# Side-chain replacements in a minibinder against prephenate dehydrogenase

The binder covered a largely helical surface of prephenate dehydrogenase, where aliphatic side chains and a phenylalanine lay among polar and charged residues. The 78-residue starting design met this surface with helices 1 and 3.

Target sequence: MLNILENIRQNLALAYEKAQECDQILDQLQQNGQGKFSAIFTDGFVTQATRFKPYVEEIAQDFYPYTQLSEAQQQQIEPQVLAAIVVKLEKVFSTQAKFQQSVSEAE

Starting design: MSEIIKELKKLMKRKLKEFEKKIKKKGGKNSKVREVYRKISSKINKKGIDEFDEEELIEIMLMLMEALNEIEEEEEEE

Predicted complex (target, then binder):
């Protein structure tokens, strides 16, 4: 259980870093009048945003309560709750990768 | 089995195929990526994805996501 929580924290930090990179590119595209801007995810999140950072913040909010628990309480966390956080993380990573690939191919 | 665990299992199977394709194409020069592939392959050879418990699915998925991000960064630099 402790390893899973630490791994989630590490992946969340990476998602933030990638979100900053992707959002800078999105800012540039919008400033140049390029692209269509709608919500990045149409389901699976409460957030509706045209940037990645708000979605990573939603995942962080989902995760934060579990970081506040004692070690004994953390051992009692239902795996389904953690799986939901990981599914959201995967959706963010997958879309960030597709976006970065599409930008790279367009130069 | 809960719906979220079923979804996680589907995602893991899809990401595994993606991971295997990326390793074959450009080769994993990164020792961390190769170690992740070896660990995941060993676990799958022992009992298959459908036999993993919920914690194993979560752990493997986290490892896989990290490894895919490492491969993506290597592709950008090459």

All structures and outcomes were computational predictions, and binding was never measured. Each mutant was compared with its parent, the best design at that point.

## Ile4Gly/Leu62Lys

For Ile4Gly/Leu62Lys, the result was a large loss in predicted binding. In the parent, binder Ile4 (helix 1) lay against target Gln80, Ala83, Ala84 and Val87, and Leu62 (helix 3) against target Ile4, Asn7, Ile8, Asn11 and Val86. The mutant could not be placed reliably, perhaps because glycine removed packing while lysine brought charge into a partly nonpolar site.

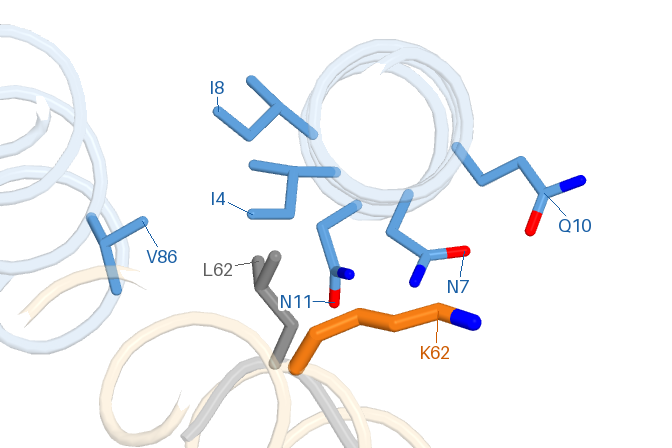
Leu62Lys laid onto the parent's pose near target Ile4, Ile8, Asn11 and Val86, with the old side chain gray, the new one orange and target residues blue. Throughout, dashed lines are the polar contacts of just the one model drawn; a bond that most other predictions lack is treated as absent in the text.

## Glu55Tyr/Met65Ala

The predicted affinity of Glu55Tyr/Met65Ala held about steady, and the parent was kept. On helix 3, Tyr55 reached beyond target Ile4 to Met1, Pro79 and Leu82 and hydrogen-bonded to the Ile77 backbone. Ala65 kept target Phe93 but gave up Val86, Leu89 and Glu90. The effects may have cancelled.

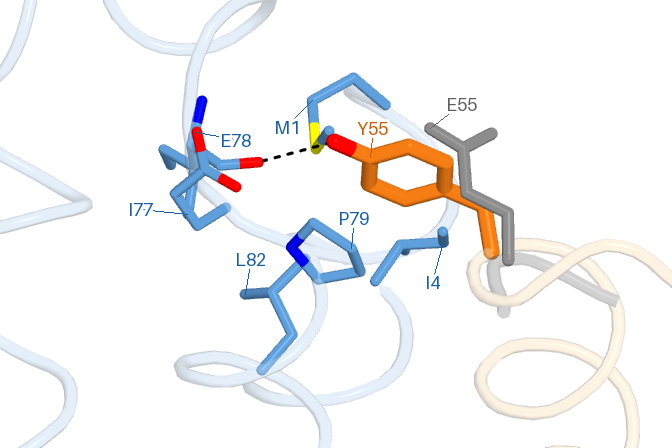
Glu55Tyr with target Met1, Ile4, Ile77, Pro79 and Leu82.

## Arg14Tyr/Glu59Ile/Glu66Lys

Swapped into the parent, Arg14Tyr/Glu59Ile/Glu66Lys left modelled binding essentially unaltered and was not retained. Ile59 added target Asn3 and Asn7 to an existing Ile4 contact, and Lys66 hydrogen-bonded to target Gln10, while position 14 stayed off the interface. Binder Asn69 lost target Leu14, possibly offsetting these additions.

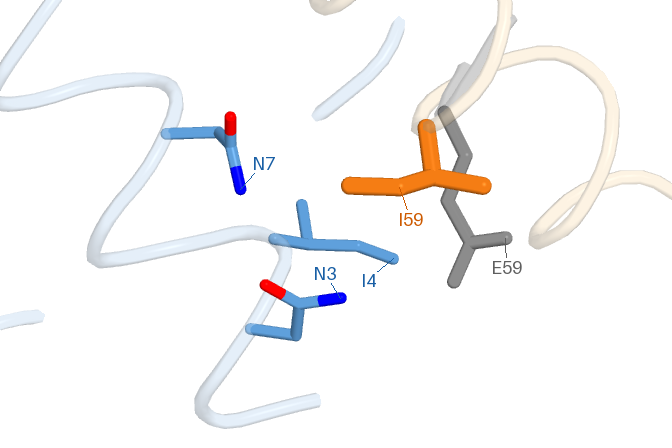
Glu59Ile with target Asn3, Ile4 and Asn7.

## Gly28Thr/Asn69Gln

Gly28Thr/Asn69Gln was a predicted improvement for binding and became the parent. Gln69, on helix 3, kept the asparagine's contacts with target Leu14 and Phe93 but released Lys18, which formed a salt bridge with binder Glu76. That pairing may have helped, although an indirect effect of Thr28, in a loop without steady target contact, could not be excluded.

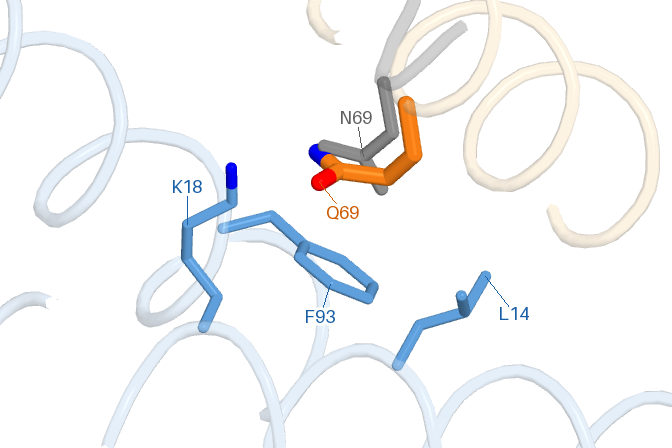
Asn69Gln with target Leu14, Lys18 and Phe93.

## Glu55Phe/Ile58Phe

The interface after Glu55Phe/Ile58Phe was predicted to be far less stable. Phe55 added target Met1, and Phe58 met the same target residues as the isoleucine (Ile4, Pro79, Leu82 and Ala83), so the contacts did not explain the loss. Since an aromatic ring had been tolerated at 55, poor fit at 58 seemed the likelier cause.

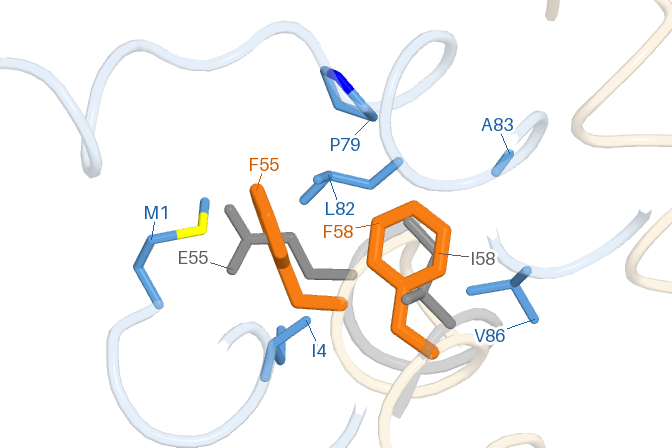
Glu55Phe/Ile58Phe with target Met1, Ile4, Pro79, Leu82 and Ala83.

## Ile4Leu/Leu11Glu/Glu59Tyr

In a word, the prediction for Ile4Leu/Leu11Glu/Glu59Tyr was worse. Binder Leu4 retained only target Ala84. Glu11 traded leucine's packing against target Val87 and Glu90 for a probably repulsive carboxylate beside Glu90. Tyr59 lay against target Ile4 and Asn7, apparently without making up for these helix 1 losses.

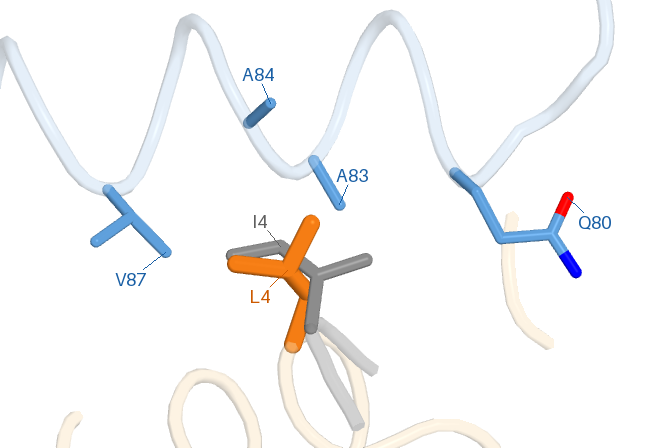
Ile4Leu with target Gln80, Ala83, Ala84 and Val87.

## Glu54Trp/Ile58Val/Met65Ile

Computed binding of Glu54Trp/Ile58Val/Met65Ile showed a large loss relative to the parent. Trp54 extended from target Pro79 to Met1 and Leu82, but Val58 kept only target Ile4, and Ile65 lost target Val86 and Leu89. Ala65 had shed those contacts without a net penalty, which suggested that the shortened residue 58 contributed.

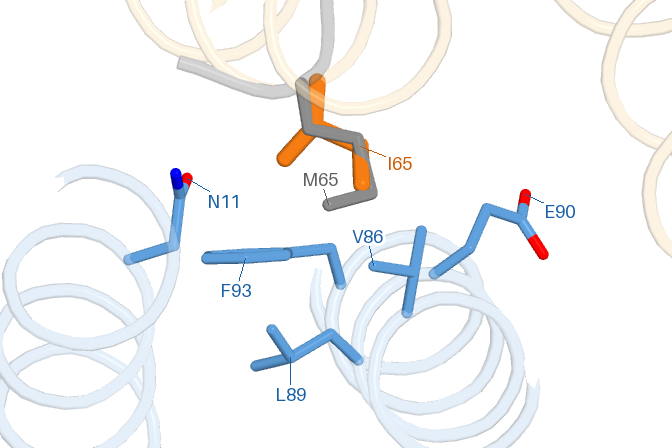
Met65Ile with target Val86, Leu89, Glu90 and Phe93.

## Leu62Tyr/Glu76Phe

For Leu62Tyr/Glu76Phe, predicted affinity declined sharply, and no dependable binding arrangement emerged. Tyrosine may have been too bulky for the leucine's site between target Ile8 and Val86, and Phe76 could not preserve the salt bridge to target Lys18.

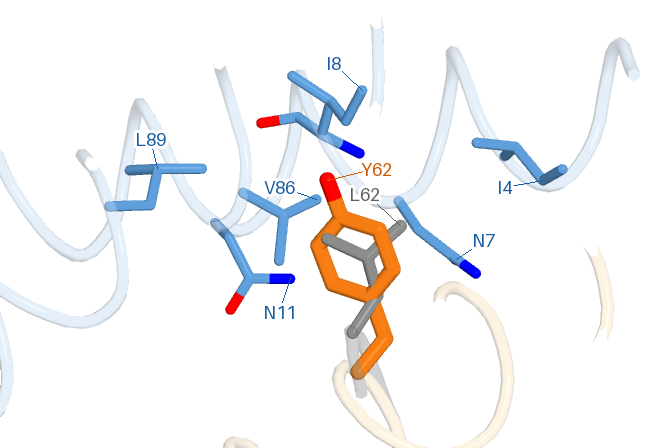
Leu62Tyr with target Ile4, Asn7, Ile8, Asn11 and Val86.

## Glu7Ile/Gln69Asp

Placed in the parent, Glu7Ile/Gln69Asp impaired modelled binding. Ile7 touched target Val87, as the glutamate had. Asp69 gained a salt bridge to target Lys18 but left Leu14 and Phe93, suggesting that covering these nonpolar residues was worth more than the charge pair.

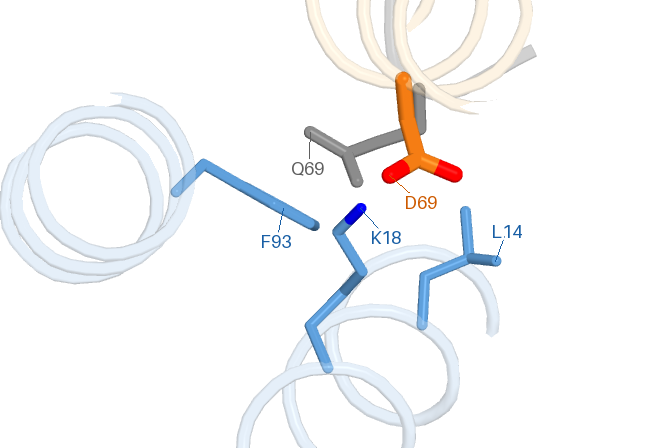
Gln69Asp with target Leu14, Lys18 and Phe93.

## Lys15Arg/Ile58Trp/Leu62Thr

Lys15Arg/Ile58Trp/Leu62Thr was a severe setback for predicted binding and left the binder's placement uncertain. Arginine preserved the charge that had paired with target Glu90. Suspicion therefore fell on the bulky Trp58 and the small, polar Thr62, both replacing well-packed aliphatic residues.

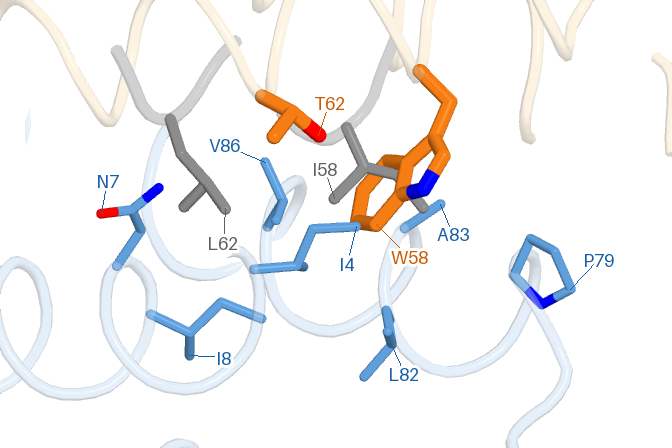
Ile58Trp/Leu62Thr with target Ile4, Ile8, Pro79, Leu82 and Val86.

## Ile4Leu/Glu54Val

After Ile4Leu/Glu54Val, the modelled interface was plausibly less stable. Val54 kept the contact with target Pro79, whereas Leu4 lost target Gln80, and binder Met65 lost target Val86. Leucine had again covered less of the site at position 4, pointing to a preference for isoleucine's shape.

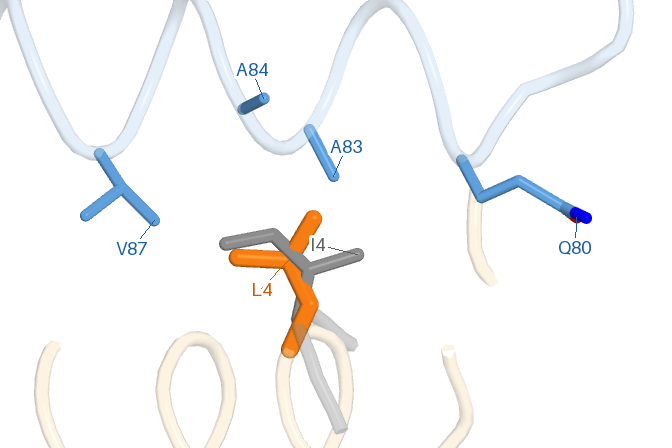
Ile4Leu beside target Gln80, Ala83, Ala84 and Val87.

## Glu54His/Glu55Phe/Glu72Gln

The predicted effect of Glu54His/Glu55Phe/Glu72Gln was, in short, neutral, and the parent stayed. His54 remained on target Pro79, Phe55 added target Met1, Pro79 and Leu82, and Gln72 met target Ala97 and hydrogen-bonded to Gln100. These peripheral contacts brought no net benefit, but the tolerance of Phe55 further implicated Phe58 in the earlier loss.

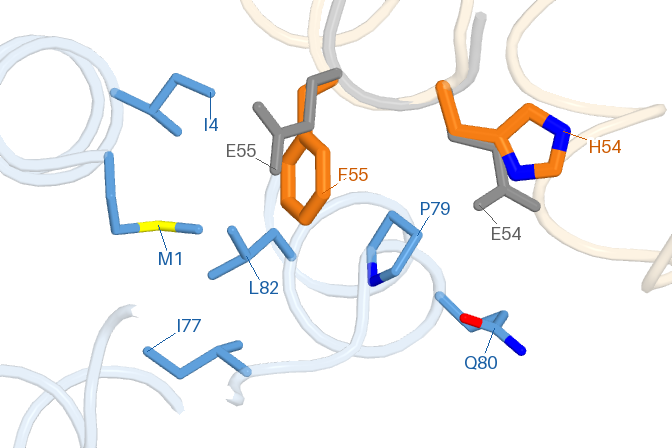
Glu54His/Glu55Phe with target Met1, Ile4, Pro79 and Leu82.

## Lys15Arg/Glu70Leu

Lys15Arg/Glu70Leu gave a gain in predicted binding and became the parent. Arg15, on helix 1, kept the salt bridge to target Glu90, Leu70 made no lasting target contact, and binder Glu66 newly reached target Leu14. Arginine's guanidinium may have paired better with the carboxylate, or leucine may have steadied helix 3; the contacts did not settle which.

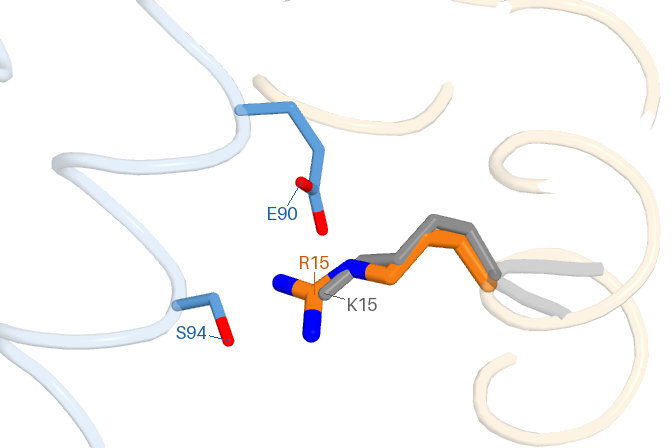
Lys15Arg with target Glu90 and Ser94.

## Ile4Gln/Leu8Phe

The expected affinity of Ile4Gln/Leu8Phe declined. Polar Gln4 abandoned the isoleucine's packing and only grazed target Gln80. Phe8 kept the leucine's contacts with target Ala83, Val86 and Val87, but binder Glu7 and Leu11 lost Val87, and Met61 lost Val86. The larger ring may have held these neighbours away.

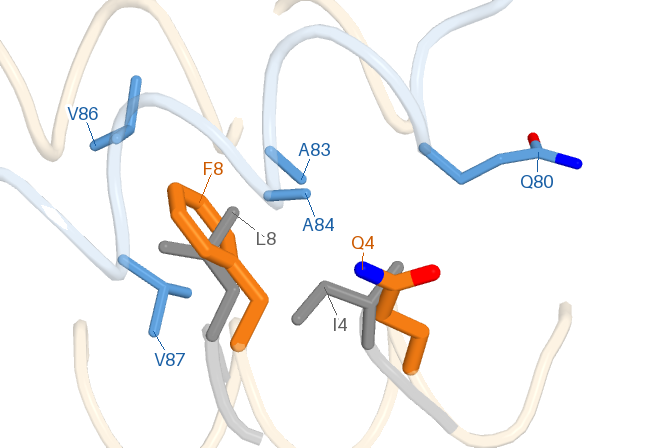
Ile4Gln/Leu8Phe with target Gln80, Ala83, Val86 and Val87.

## Glu59Leu/Leu62Met

Introducing Glu59Leu/Leu62Met greatly impaired predicted binding. Leu59 exchanged a hydrogen bond to target Asn3 for contact with target Ile4, which Met62 no longer reached. Isoleucine had been tolerated at 59, so the branched shape of Leu62 probably mattered, although these modest contact changes did not fully explain so large a loss.

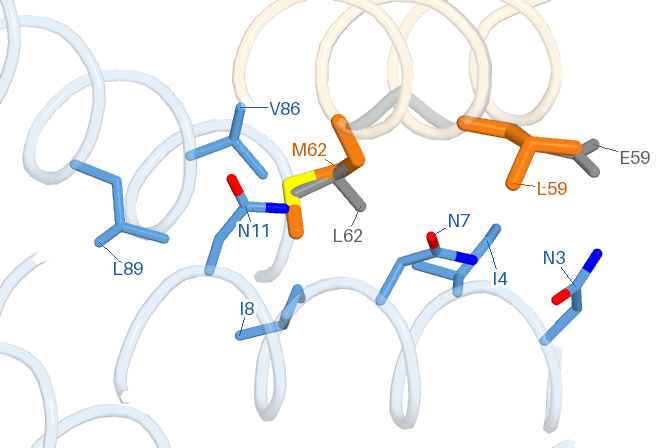
Glu59Leu/Leu62Met with target Asn3, Ile4, Ile8, Asn11 and Val86.

## Asn45Lys/Met65Leu/Glu78Gln

Asn45Lys/Met65Leu/Glu78Gln was an improvement for computed binding and was carried forward. Leu65 kept target Glu90 and Phe93 but lost Val86, while binder Glu66 gained a backbone hydrogen bond with target Asn11. Neither Lys45 (helix 2) nor the terminal Gln78 steadily touched the target. Leucine may have seated helix 3 better, but its contribution was not isolated.

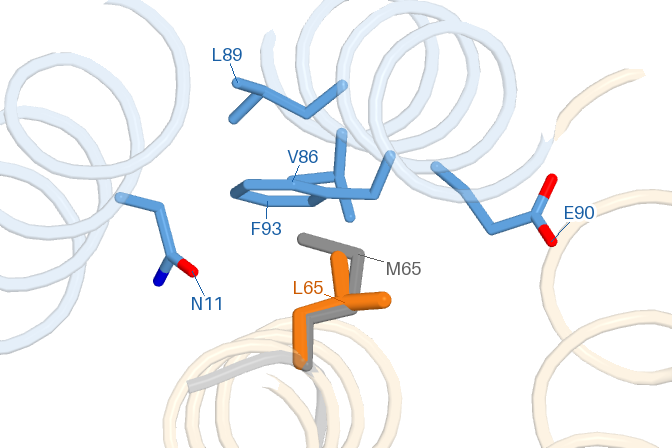
Met65Leu with target Asn11, Val86, Glu90 and Phe93.

## Arg14Lys/Arg15Lys/Glu66Asp

With Arg14Lys/Arg15Lys/Glu66Asp, the interface was predicted to be less stable. Lys14 stayed off the interface, and Lys15 kept the bridge to target Glu90 while adding a hydrogen bond to Ser94. The shorter Asp66 only brushed target Asn11 and Leu14, and binder Leu62 lost its backbone hydrogen bond with Asn11. Either this loosening or the removal of Arg15 could have been responsible.

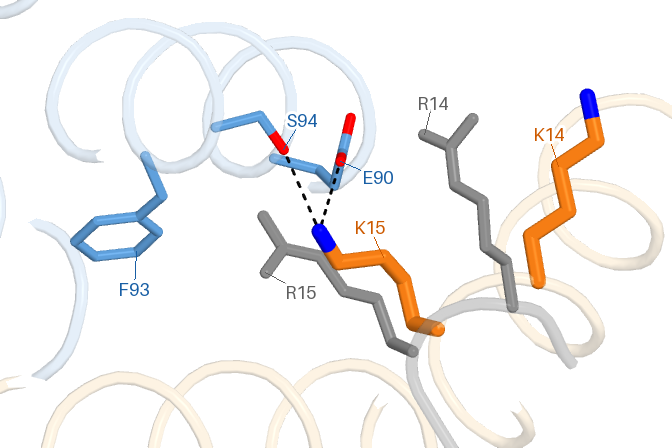
Arg14Lys/Arg15Lys with target Glu90, Phe93 and Ser94.

## Final design and target preferences

The best design carried Lys15Arg/Gly28Thr/Asn45Lys/Met65Leu/Asn69Gln/Glu70Leu/Glu78Gln. It had a confidently modelled interface and was predicted to bind far better than the starting design.

Final sequence: MSEIIKELKKLMKRRLKEFEKKIKKKGTKNSKVREVYRKISSKIKKKGIDEFDEEELIEIMLMLLEALQLIEEEEEEQ

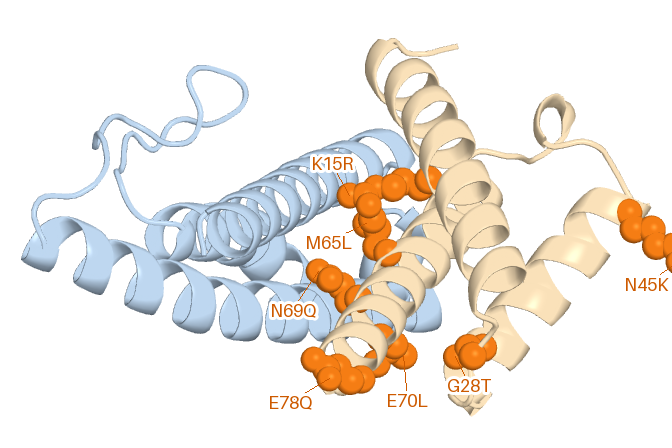
The final complex, with the target pale blue, the binder pale orange and side chains differing from the start as orange spheres.

Because replacements were always combined, preferences at single positions remained inferences. The predictions favored an aliphatic core: binder Ile4, Leu8 and Leu11 around target Ala83 and Val87, and binder Ile58, Met61 and Leu62 across target Ile4, Ile8, Pro79 and Val86. Beside it, they favored binder Leu65 and Gln69 on target Phe93, a side chain at 66 long enough to reach target Leu14, Arg15 opposite target Glu90, and acidic residues near target Lys18.

The predictions disfavored changes of size, branching or polarity at binder positions 4, 58 and 62, with every mutant at the latter two faring far worse. They also argued against an acid at 11 or aspartate at 69. Extra nonpolar contacts from binder positions 54, 55 and 59 brought no evident gain.